How can one small protein satisfy a surface that mixes oily side chains, exposed backbone and charges of both signs? Hydrophobic patches favor being covered, while polar groups give up their water at a cost unless they find new partners. This site on caffeoyl-CoA O-methyltransferase, from the Pentapetalae plants, poses that problem to an 89-residue helical minibinder.

Target sequence: MGVPVDEGQFLSIFLKVMNAKKTIEVGVFTGYSLLTTALALPHDAKITAIDPDREAYEVGLPFIQKAGVDQKINFIESAASSVLDNLINDKEVESYDFAFVDANKDGYIKYHEQLVKLIKIGGVIAYDNTLWFGCVALSDEEEIIMKDDFLKANRKIIREVNTFLAKDNRFEISLVSIGDGLTICRRLY

Starting binder: GKRAELLRLLAELAASLGILVRRMSRSPSADPDDLRKLQDAYGMAQWLYEFVQRADPTSAELDEMIAAVRKLANSPKYQRLLKQFENVN

A model of the two together, with the target as the first chain:
Amino acid sequence: MGVPVDEGQFLSIFLKVMNAKKTIEVGVFTGYSLLTTALALPHDAKITAIDPDREAYEVGLPFIQKAGVDQKINFIESAASSVLDNLINDKEVESYDFAFVDANKDGYIKYHEQLVKLIKIGGVIAYDNTLWFGCVALSDEEEIIMKDDFLKANRKIIREVNTFLAKDNRFEISLVSIGDGLTICRRLY
Amino acid sequence: GKRAELLRLLAELAASLGILVRRMSRSPSADPDDLRKLQDAYGMAQWLYEFVQRADPTSAELDEMIAAVRKLANSPKYQRLLKQFENVN
């Protein structure tokens, strides 16, 4: 159909190459990324999946169960910040291989500061939708696009996140232009 | 049967989500968090269509899956977004 590379396929290969086994997923919704992650991880892998919206998760759950990967998943119906704090306090520091963040962008900086404590040195935090700017890079329609105060506020938040991540010397960073942008942060120290 | 019904519901949902996601991605008024969630739902619908064609779900499993798909398709937030972006090309 087209080039087979998409975000899910990229992450599947990425997780396999890094031999990830213990992961966090912040933001689940119906569980598509959670499902594709669970399929990519080995049988004994464990995913801590955090979302306050259990109702949305339960839409995807029958399919996750039928796919046979639900045993890898510990779903926690909660705001992510409190769960991440609990993991830090429960001596889970530097014990995670990978974290995937696909949530409201205004939380990304706070989650980043929590996740840096949880991710191993050499581990990875991936942030989804960090190139949402693609919608606003269209030159011929920029005048109409830029009039919406809601869009301006969201663009500002995304720019602040990207600036913050780019300046964080604790990580080496690559922005991968797939989907609406995937920012890969590998922890150095 | 139930399997054919589930496949039809998934195809219809995927088509509707694909159009909505495309419209939102081109609209300055689209909430990026809503777009992210609908992209997730779109990916799920597409994946499940292929999966259900290969899988052999029981009648009880099909009932559960059909109910889940209908719950998403009929959710007030999804219906509101469909209406909000109905005139975007």
């Amino acid at each position: 159909m087209g080039v087979p590379v998409d975000e899910g396929q990229f992450l599947s290969i990425f997780l396999k190459v890094m031999n990830a086994k213990k992961t966090i997923e912040v933001g689940v919704f119906t569980g598509y990324s959670l499902l594709t992650t669970a399929l990519a991880l080995p049988h004994d892998a464990k995913i801590t999946a955090i979302d306050p919206d259990r109702e949305a998760y339960e839409v995807g759950l029958p399919f996750i169960q039928k796919a046979g990967v639900d045993q890898k998943i510990n779903f926690i119906e909660s705001a992510a910040s409190s769960v991440l704090d609990n993991l830090i306090n429960d001596k889970e520091v530097e014990s995670y291989d990978f974290a995937f963040v696909d949530a409201n962008k205004d939380g990304y900086i706070k989650y980043h500061e929590q996740l840096v404590k949880l991710i191993k040195i050499g581990g990875v935090i991936a942030y989804d939708n960090t190139l949402w700017f693609g919608c606003v890079a269209l030159s011929d329609e920029e005048e109409i696009i830029m009039k919406d105060d809601f869009l301006k506020a969201n663009r500002k938040i995304i720019r602040e996140v990207n600036t913050f991540l780019a300046k964080d010397n604790r990580f080496e960073i690559s922005l991968v232009s797939i989907g609406d942008g995937l920012t890969i942060c590998r922890r150095l120290y | 049967g139930k399997r054919a019904e589930l496949l039809r519901l998934l195809a219809e949902l995927a088509a509707s989500l694909g159009i909505l996601v495309r419209r939102m991605s081109r609209s300055p008024s689209a909430d990026p968090d809503d777009l992210r969630k609908l992209q997730d739902a779109y990916g799920m619908a597409q994946w499940l269509y292929e999966f259900v064609q290969r899988a052999d779900p029981t009648s009880a499993e099909l009932d559960e899956m059909i109910a889940a798909v209908r719950k998403l398709a009929n959710s007030p937030k999804y219906q509101r977004l469909l209406k909000q972006f109905e005139n975007v090309n």

Every structure here is predicted, and every binding outcome is computed from those structures rather than measured. Each mutant is compared with the parent sequence, meaning the best design up to that point.

## L38Y and P57T

Q: Do L38Y and P57T make this a better binder?

A: Yes, they are predicted to, and this mutant becomes the parent sequence. Binder L38, on helix 2, has no lasting contact, whereas tyrosine rests against target F29. In a binder loop, T57 settles against target K66, which proline only grazes. Binder L35 also gains target F133, and binder D56 gains a backbone hydrogen bond with target K66. Either mutation could be responsible.

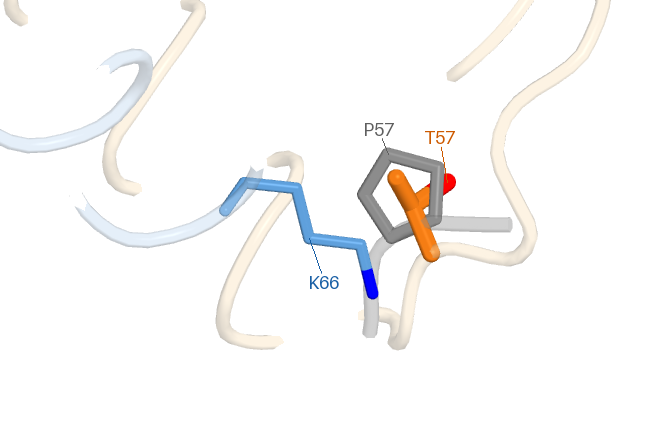
P57T beside target K66, with the old side chain gray, the new one orange and the target blue. Here and below, any dashes link polar atoms that lie close in one sampled model; the text counts only contacts that most of the models share.

## D40S and D56E

Q: Do D40S and D56E leave binding better or worse?

A: Neither; predicted binding is about equal, and the parent stays. Binder D40, on helix 2, hydrogen bonds to the target backbone at T30, G31 and Y32, while serine only brushes Y32. Binder position 56 keeps its backbone bond with target K66. The contacts don't explain why losing the aspartate's network costs so little.

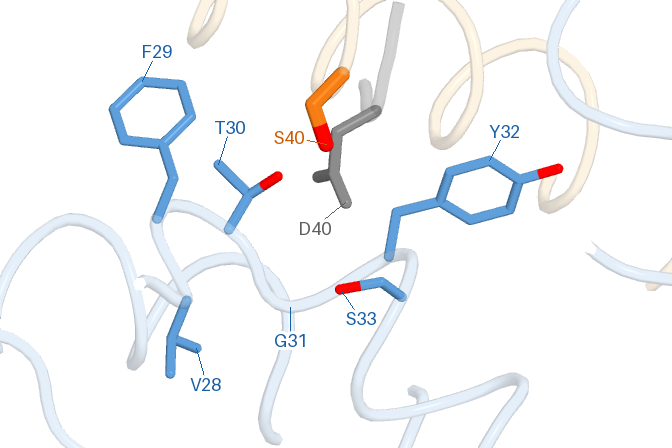
D40S with target residues V28 through S33.

## Q39F and G43V

Q: Relative to the parent sequence, is the Q39F, G43V mutant tighter or looser?

A: Looser, by prediction. On helix 2, binder Q39 lightly touches target N129 and D180, but phenylalanine finds no stable partner. Valine at binder position 43 adds contact with target P4 and Y32. An unpartnered ring or crowding where glycine sat may outweigh that gain.

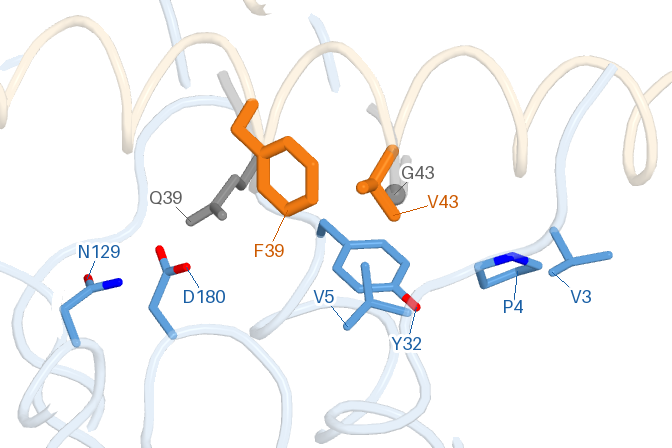
Q39F and G43V with target P4, Y32, N129 and D180.

## M44F and Q46L

Q: If the parent sequence acquires M44F and Q46L, which way does binding move?

A: Sharply downward in the model. Binder M44, on helix 2, nestles against target G31, Y32 and L35. Phenylalanine keeps the latter two and reaches target T30 and G60, but a rigid ring may fit less comfortably than flexible methionine. Binder position 46 has no steady contact either way, though it could matter indirectly.

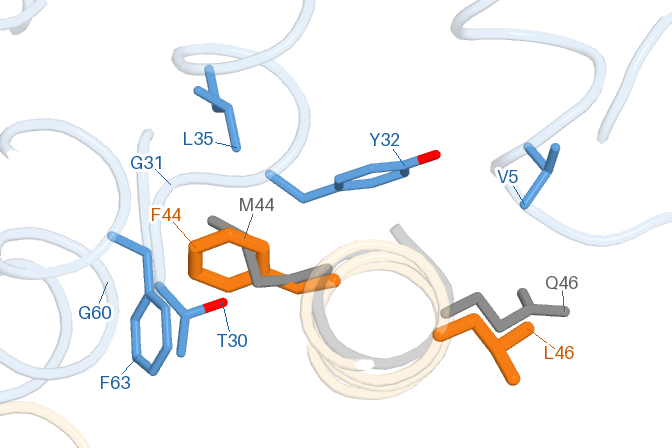
M44F and Q46L with target T30, G31, Y32, L35 and G60.

## P32Y and D40Y

Q: Do P32Y and D40Y make a better binder?

A: No, a far worse one is predicted. Binder P32, early in helix 2, lies against target W132, F150 and N154, and binder D40 bonds to the target backbone around T30. The mutant cannot be placed reliably on the target, so its contacts are unknown. Tyrosine may be too bulky at either position.

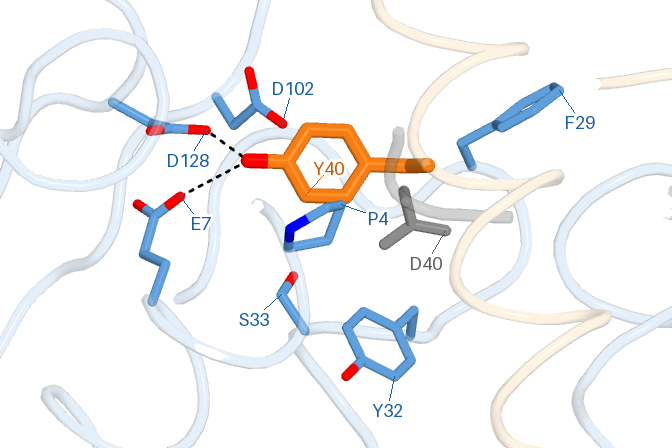
D40Y with target F29, Y32, S33 and D102.

## S25L and L48Q

Q: Is binding better or worse with S25L and L48Q?

A: Far better, as computed, and both mutations join the parent sequence. On helix 1, leucine keeps serine's contact with target F133 and offers that ring a greasier surface. On helix 2, glutamine retains leucine's contact with target F63 and adds a hydrogen bond to the backbone of target V59. Binder M44 and V52 also gain packing. The two mutations' contributions cannot be separated here.

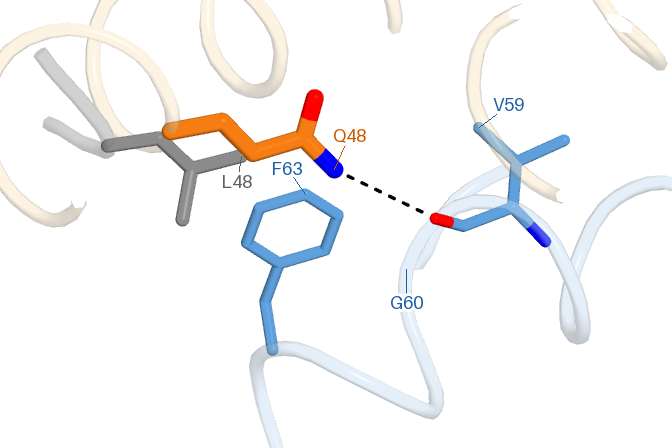
L48Q with target V59, G60 and F63.

## A30N and M65I

Q: Is the A30N, M65I mutant tighter or looser than its parent?

A: Much looser in the prediction. Binder loop residue A30 skims target F150, while asparagine hydrogen bonds to target W132 and meets F133. On helix 3, binder M65 spans target F63 and K66, but isoleucine reaches only F63. Binder W47, F51 and T57 lose contacts too, suggesting that disturbed packing outweighs the gains.

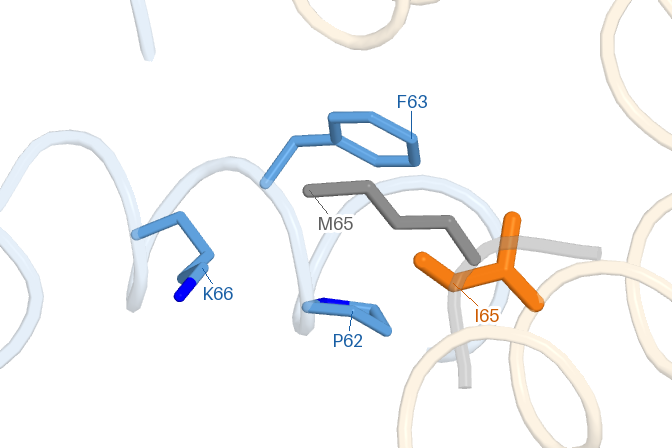
M65I with target P62, F63 and K66.

## D40E and D56I

Q: Where would binding go if the parent sequence took on D40E and D56I?

A: Probably nowhere; modelled binding stays flat, and the parent is kept. Glutamate preserves aspartate's hydrogen bonds to target T30 and Y32 and adds one to G31. Binder I56 still bonds with target K66 through the backbone, which may be why the side chain matters little there.

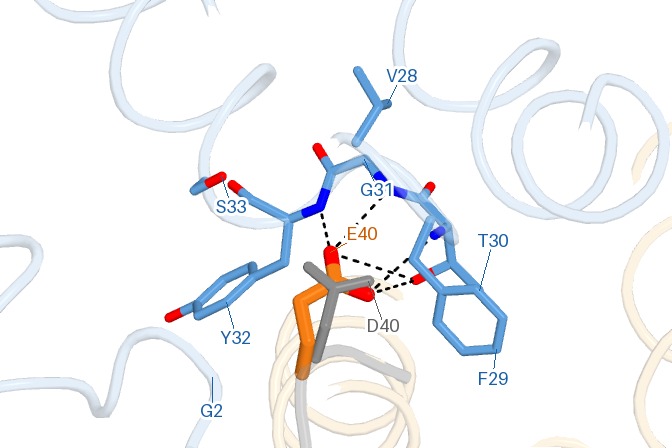
D40E with target F29, T30, G31 and Y32.

## A30M and E61W

Q: Do A30M and E61W improve the binder?

A: No, predicted binding is far worse. Methionine reaches target W132 and F133, which alanine does not. On helix 3, tryptophan lies against target F63 and K66 but gives up glutamate's salt bridge to that lysine. Binder T57 and M65 also lose target K66, so a weaker grip there is a plausible cause.

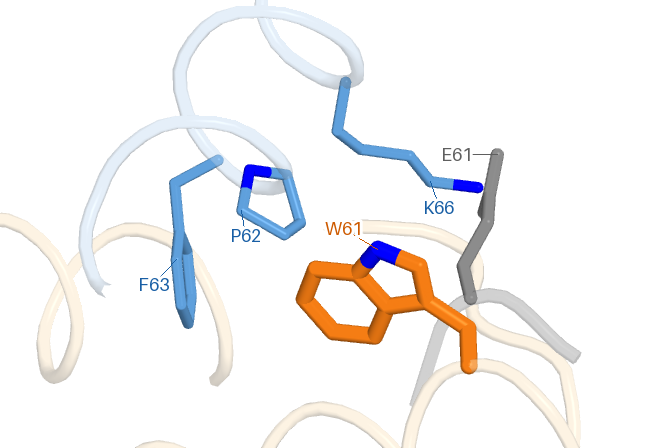
E61W with target P62, F63 and K66.

## A41Y and M44E

Q: Do A41Y and M44E leave binding better or worse?

A: Worse, according to the model, and the binder shifts position. On helix 2, binder A41 touches target F29, and tyrosine extends to T30, A56 and V59 as well. Glutamate hydrogen bonds to target T30 but loses methionine's contacts with target G31, Y32, L35 and G60. A charge probably suits this largely nonpolar patch poorly.

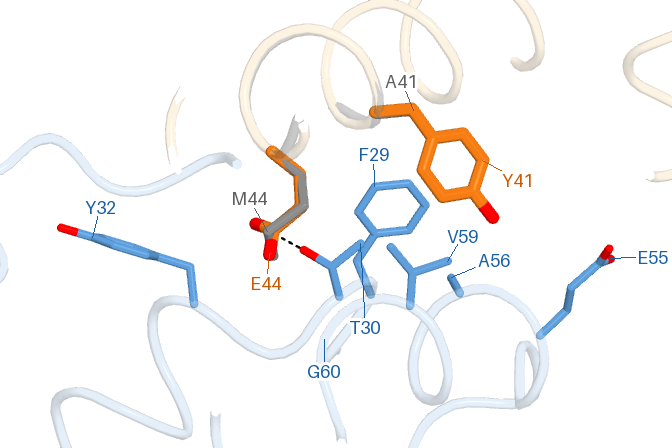
M44E and A41Y with target F29, T30, Y32 and V59, the old binder overlaid on the new pose.

## S29G and Q48G

Q: Compared with the parent sequence, is the S29G, Q48G mutant tighter or looser?

A: Neither; expected affinity roughly matches, so the parent stands. The binder's loop loses a backbone bond with target D148. Binder G48 loses the bond to target V59 and scarcely reaches F63. New contacts, binder L10 with target F63 and binder W47 with target A67, may compensate. The glutamine's hydrogen bond therefore looks dispensable.

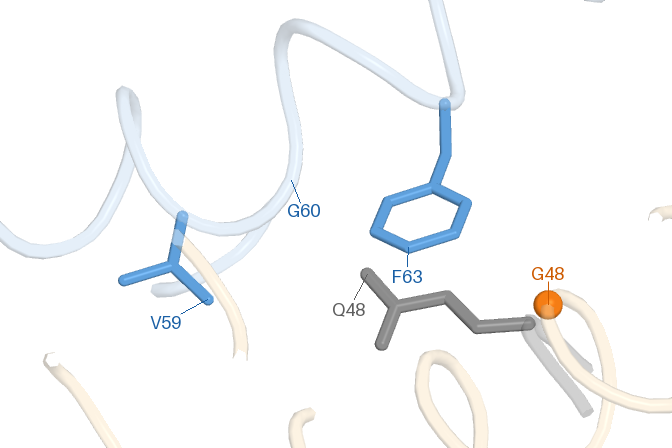
Q48G with target V59, G60 and F63.

## D31W and R36L

Q: If D31W and R36L enter the parent sequence, which way does binding move?

A: Steeply downward, by prediction. Binder R36, on helix 2, hydrogen bonds to target N104 and the backbone of D102, despite the nearby positive charge of target K105. Leucine cannot make those bonds and leans on target N129 and W132 instead. Binder loop position 31 only grazes target F150 either way, making the lost arginine the likelier cause.

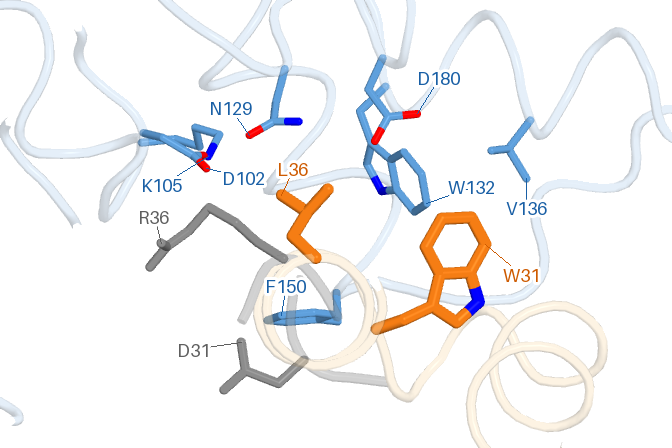
R36L and D31W with target D102, K105, N129, W132 and F150.

## P28H and Q48W

Q: Do P28H and Q48W make a better binder?

A: No, a worse one in the model. Binder loop residue P28 sits against target D148 and L151, which histidine hardly reaches. Tryptophan covers target V59, G60 and F63 without glutamine's hydrogen bond. Binder L35 and D40 also lose contacts, hinting that a looser loop or the bulky ring disturbs the wider fit.

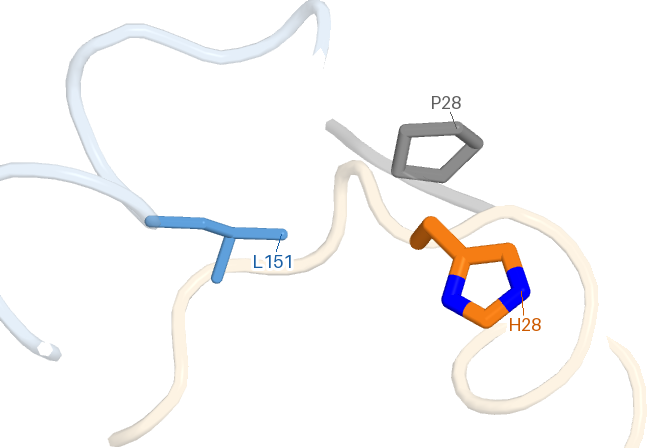
P28H with target L151, the old binder overlaid on the new pose.

## L25M and A41H

Q: Is binding better or worse with L25M and A41H?

A: Far worse, as computed. Methionine keeps leucine's contact with target F133, while histidine trades alanine's contact with target F29 for T30. Binder K37 gains a salt bridge to target D53, but binder R36 loses its hold on target D102. The larger residue at binder position 41 may keep helix 2 from seating closely.

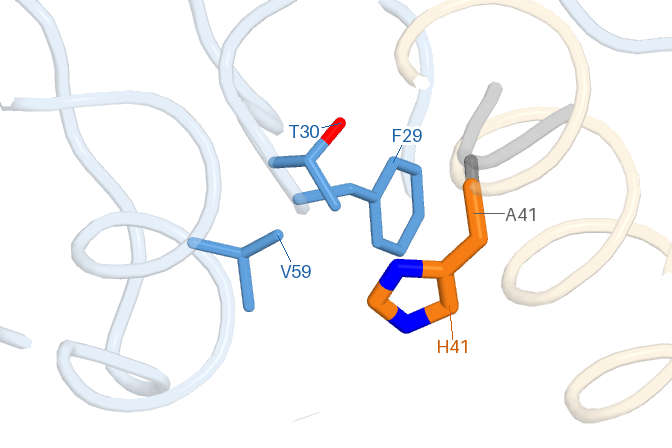
A41H with target F29, T30 and V59.

## P32W and Y42V

Q: Is the P32W, Y42V mutant tighter or looser than the parent sequence?

A: Much looser, the prediction says. Of proline's target partners, W132, F150 and N154, tryptophan keeps only F150. The binder shifts, and its L25 and L35 both leave target F133. Binder position 42, on helix 2, has no lasting contact before or after, so replacing the compact proline is the more likely problem.

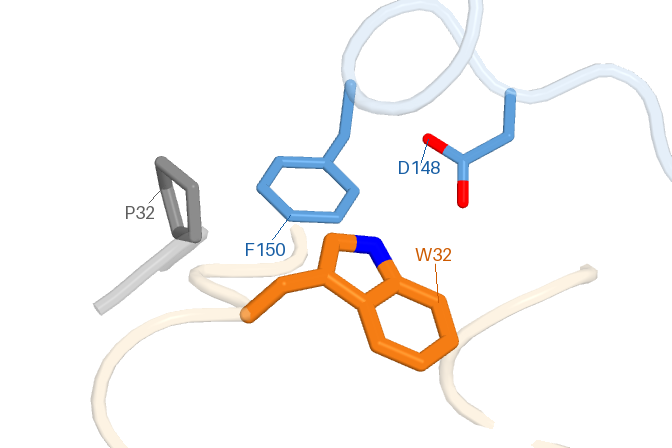
P32W with target D148 and F150, the old binder overlaid on the new pose.

## What the predictions favor

The best design carries L38Y, P57T, S25L and L48Q, and is predicted to bind far better than the start.

Final binder: GKRAELLRLLAELAASLGILVRRMLRSPSADPDDLRKYQDAYGMAQWQYEFVQRADTTSAELDEMIAAVRKLANSPKYQRLLKQFENVN

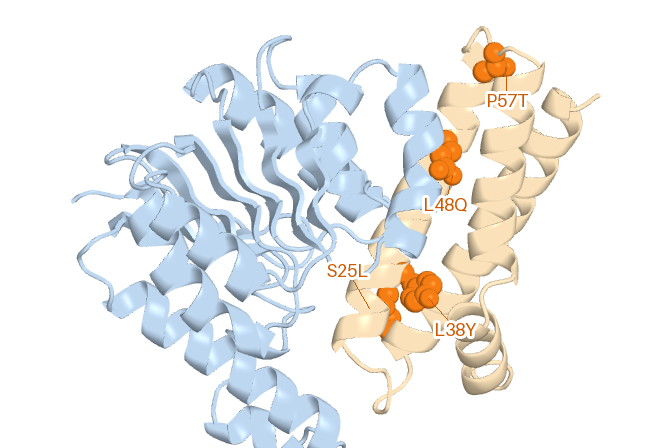
The final complex, with the target pale blue, the binder pale orange and side chains that differ from the start as orange spheres.

Helix 2 carries most of the interface. Along it, the predictions favor compact P32 against target W132 and F150, a hydrogen bond donor such as R36 near target D102, small A41 beside target F29, and flexible, nonpolar M44 against target Y32 and L35. Binder W47 shares that last patch but is untested.

Around this core, the favored design sets hydrophobic L25 against target F133 and aromatic Y38 against target F29. It surrounds target K66 with binder T57, acidic E61 and unbranched M65. Binder position 40 tolerates serine or glutamate, 48 accepts glutamine or glycine, and 56 takes acidic or branched side chains.

Because the mutations come in pairs, these preferences are inferences. The predictions argue against large rings at binder positions 32, 41 and 44, a charge at 44, and trading the polar contacts of binder R36 or E61 for more hydrophobic surface.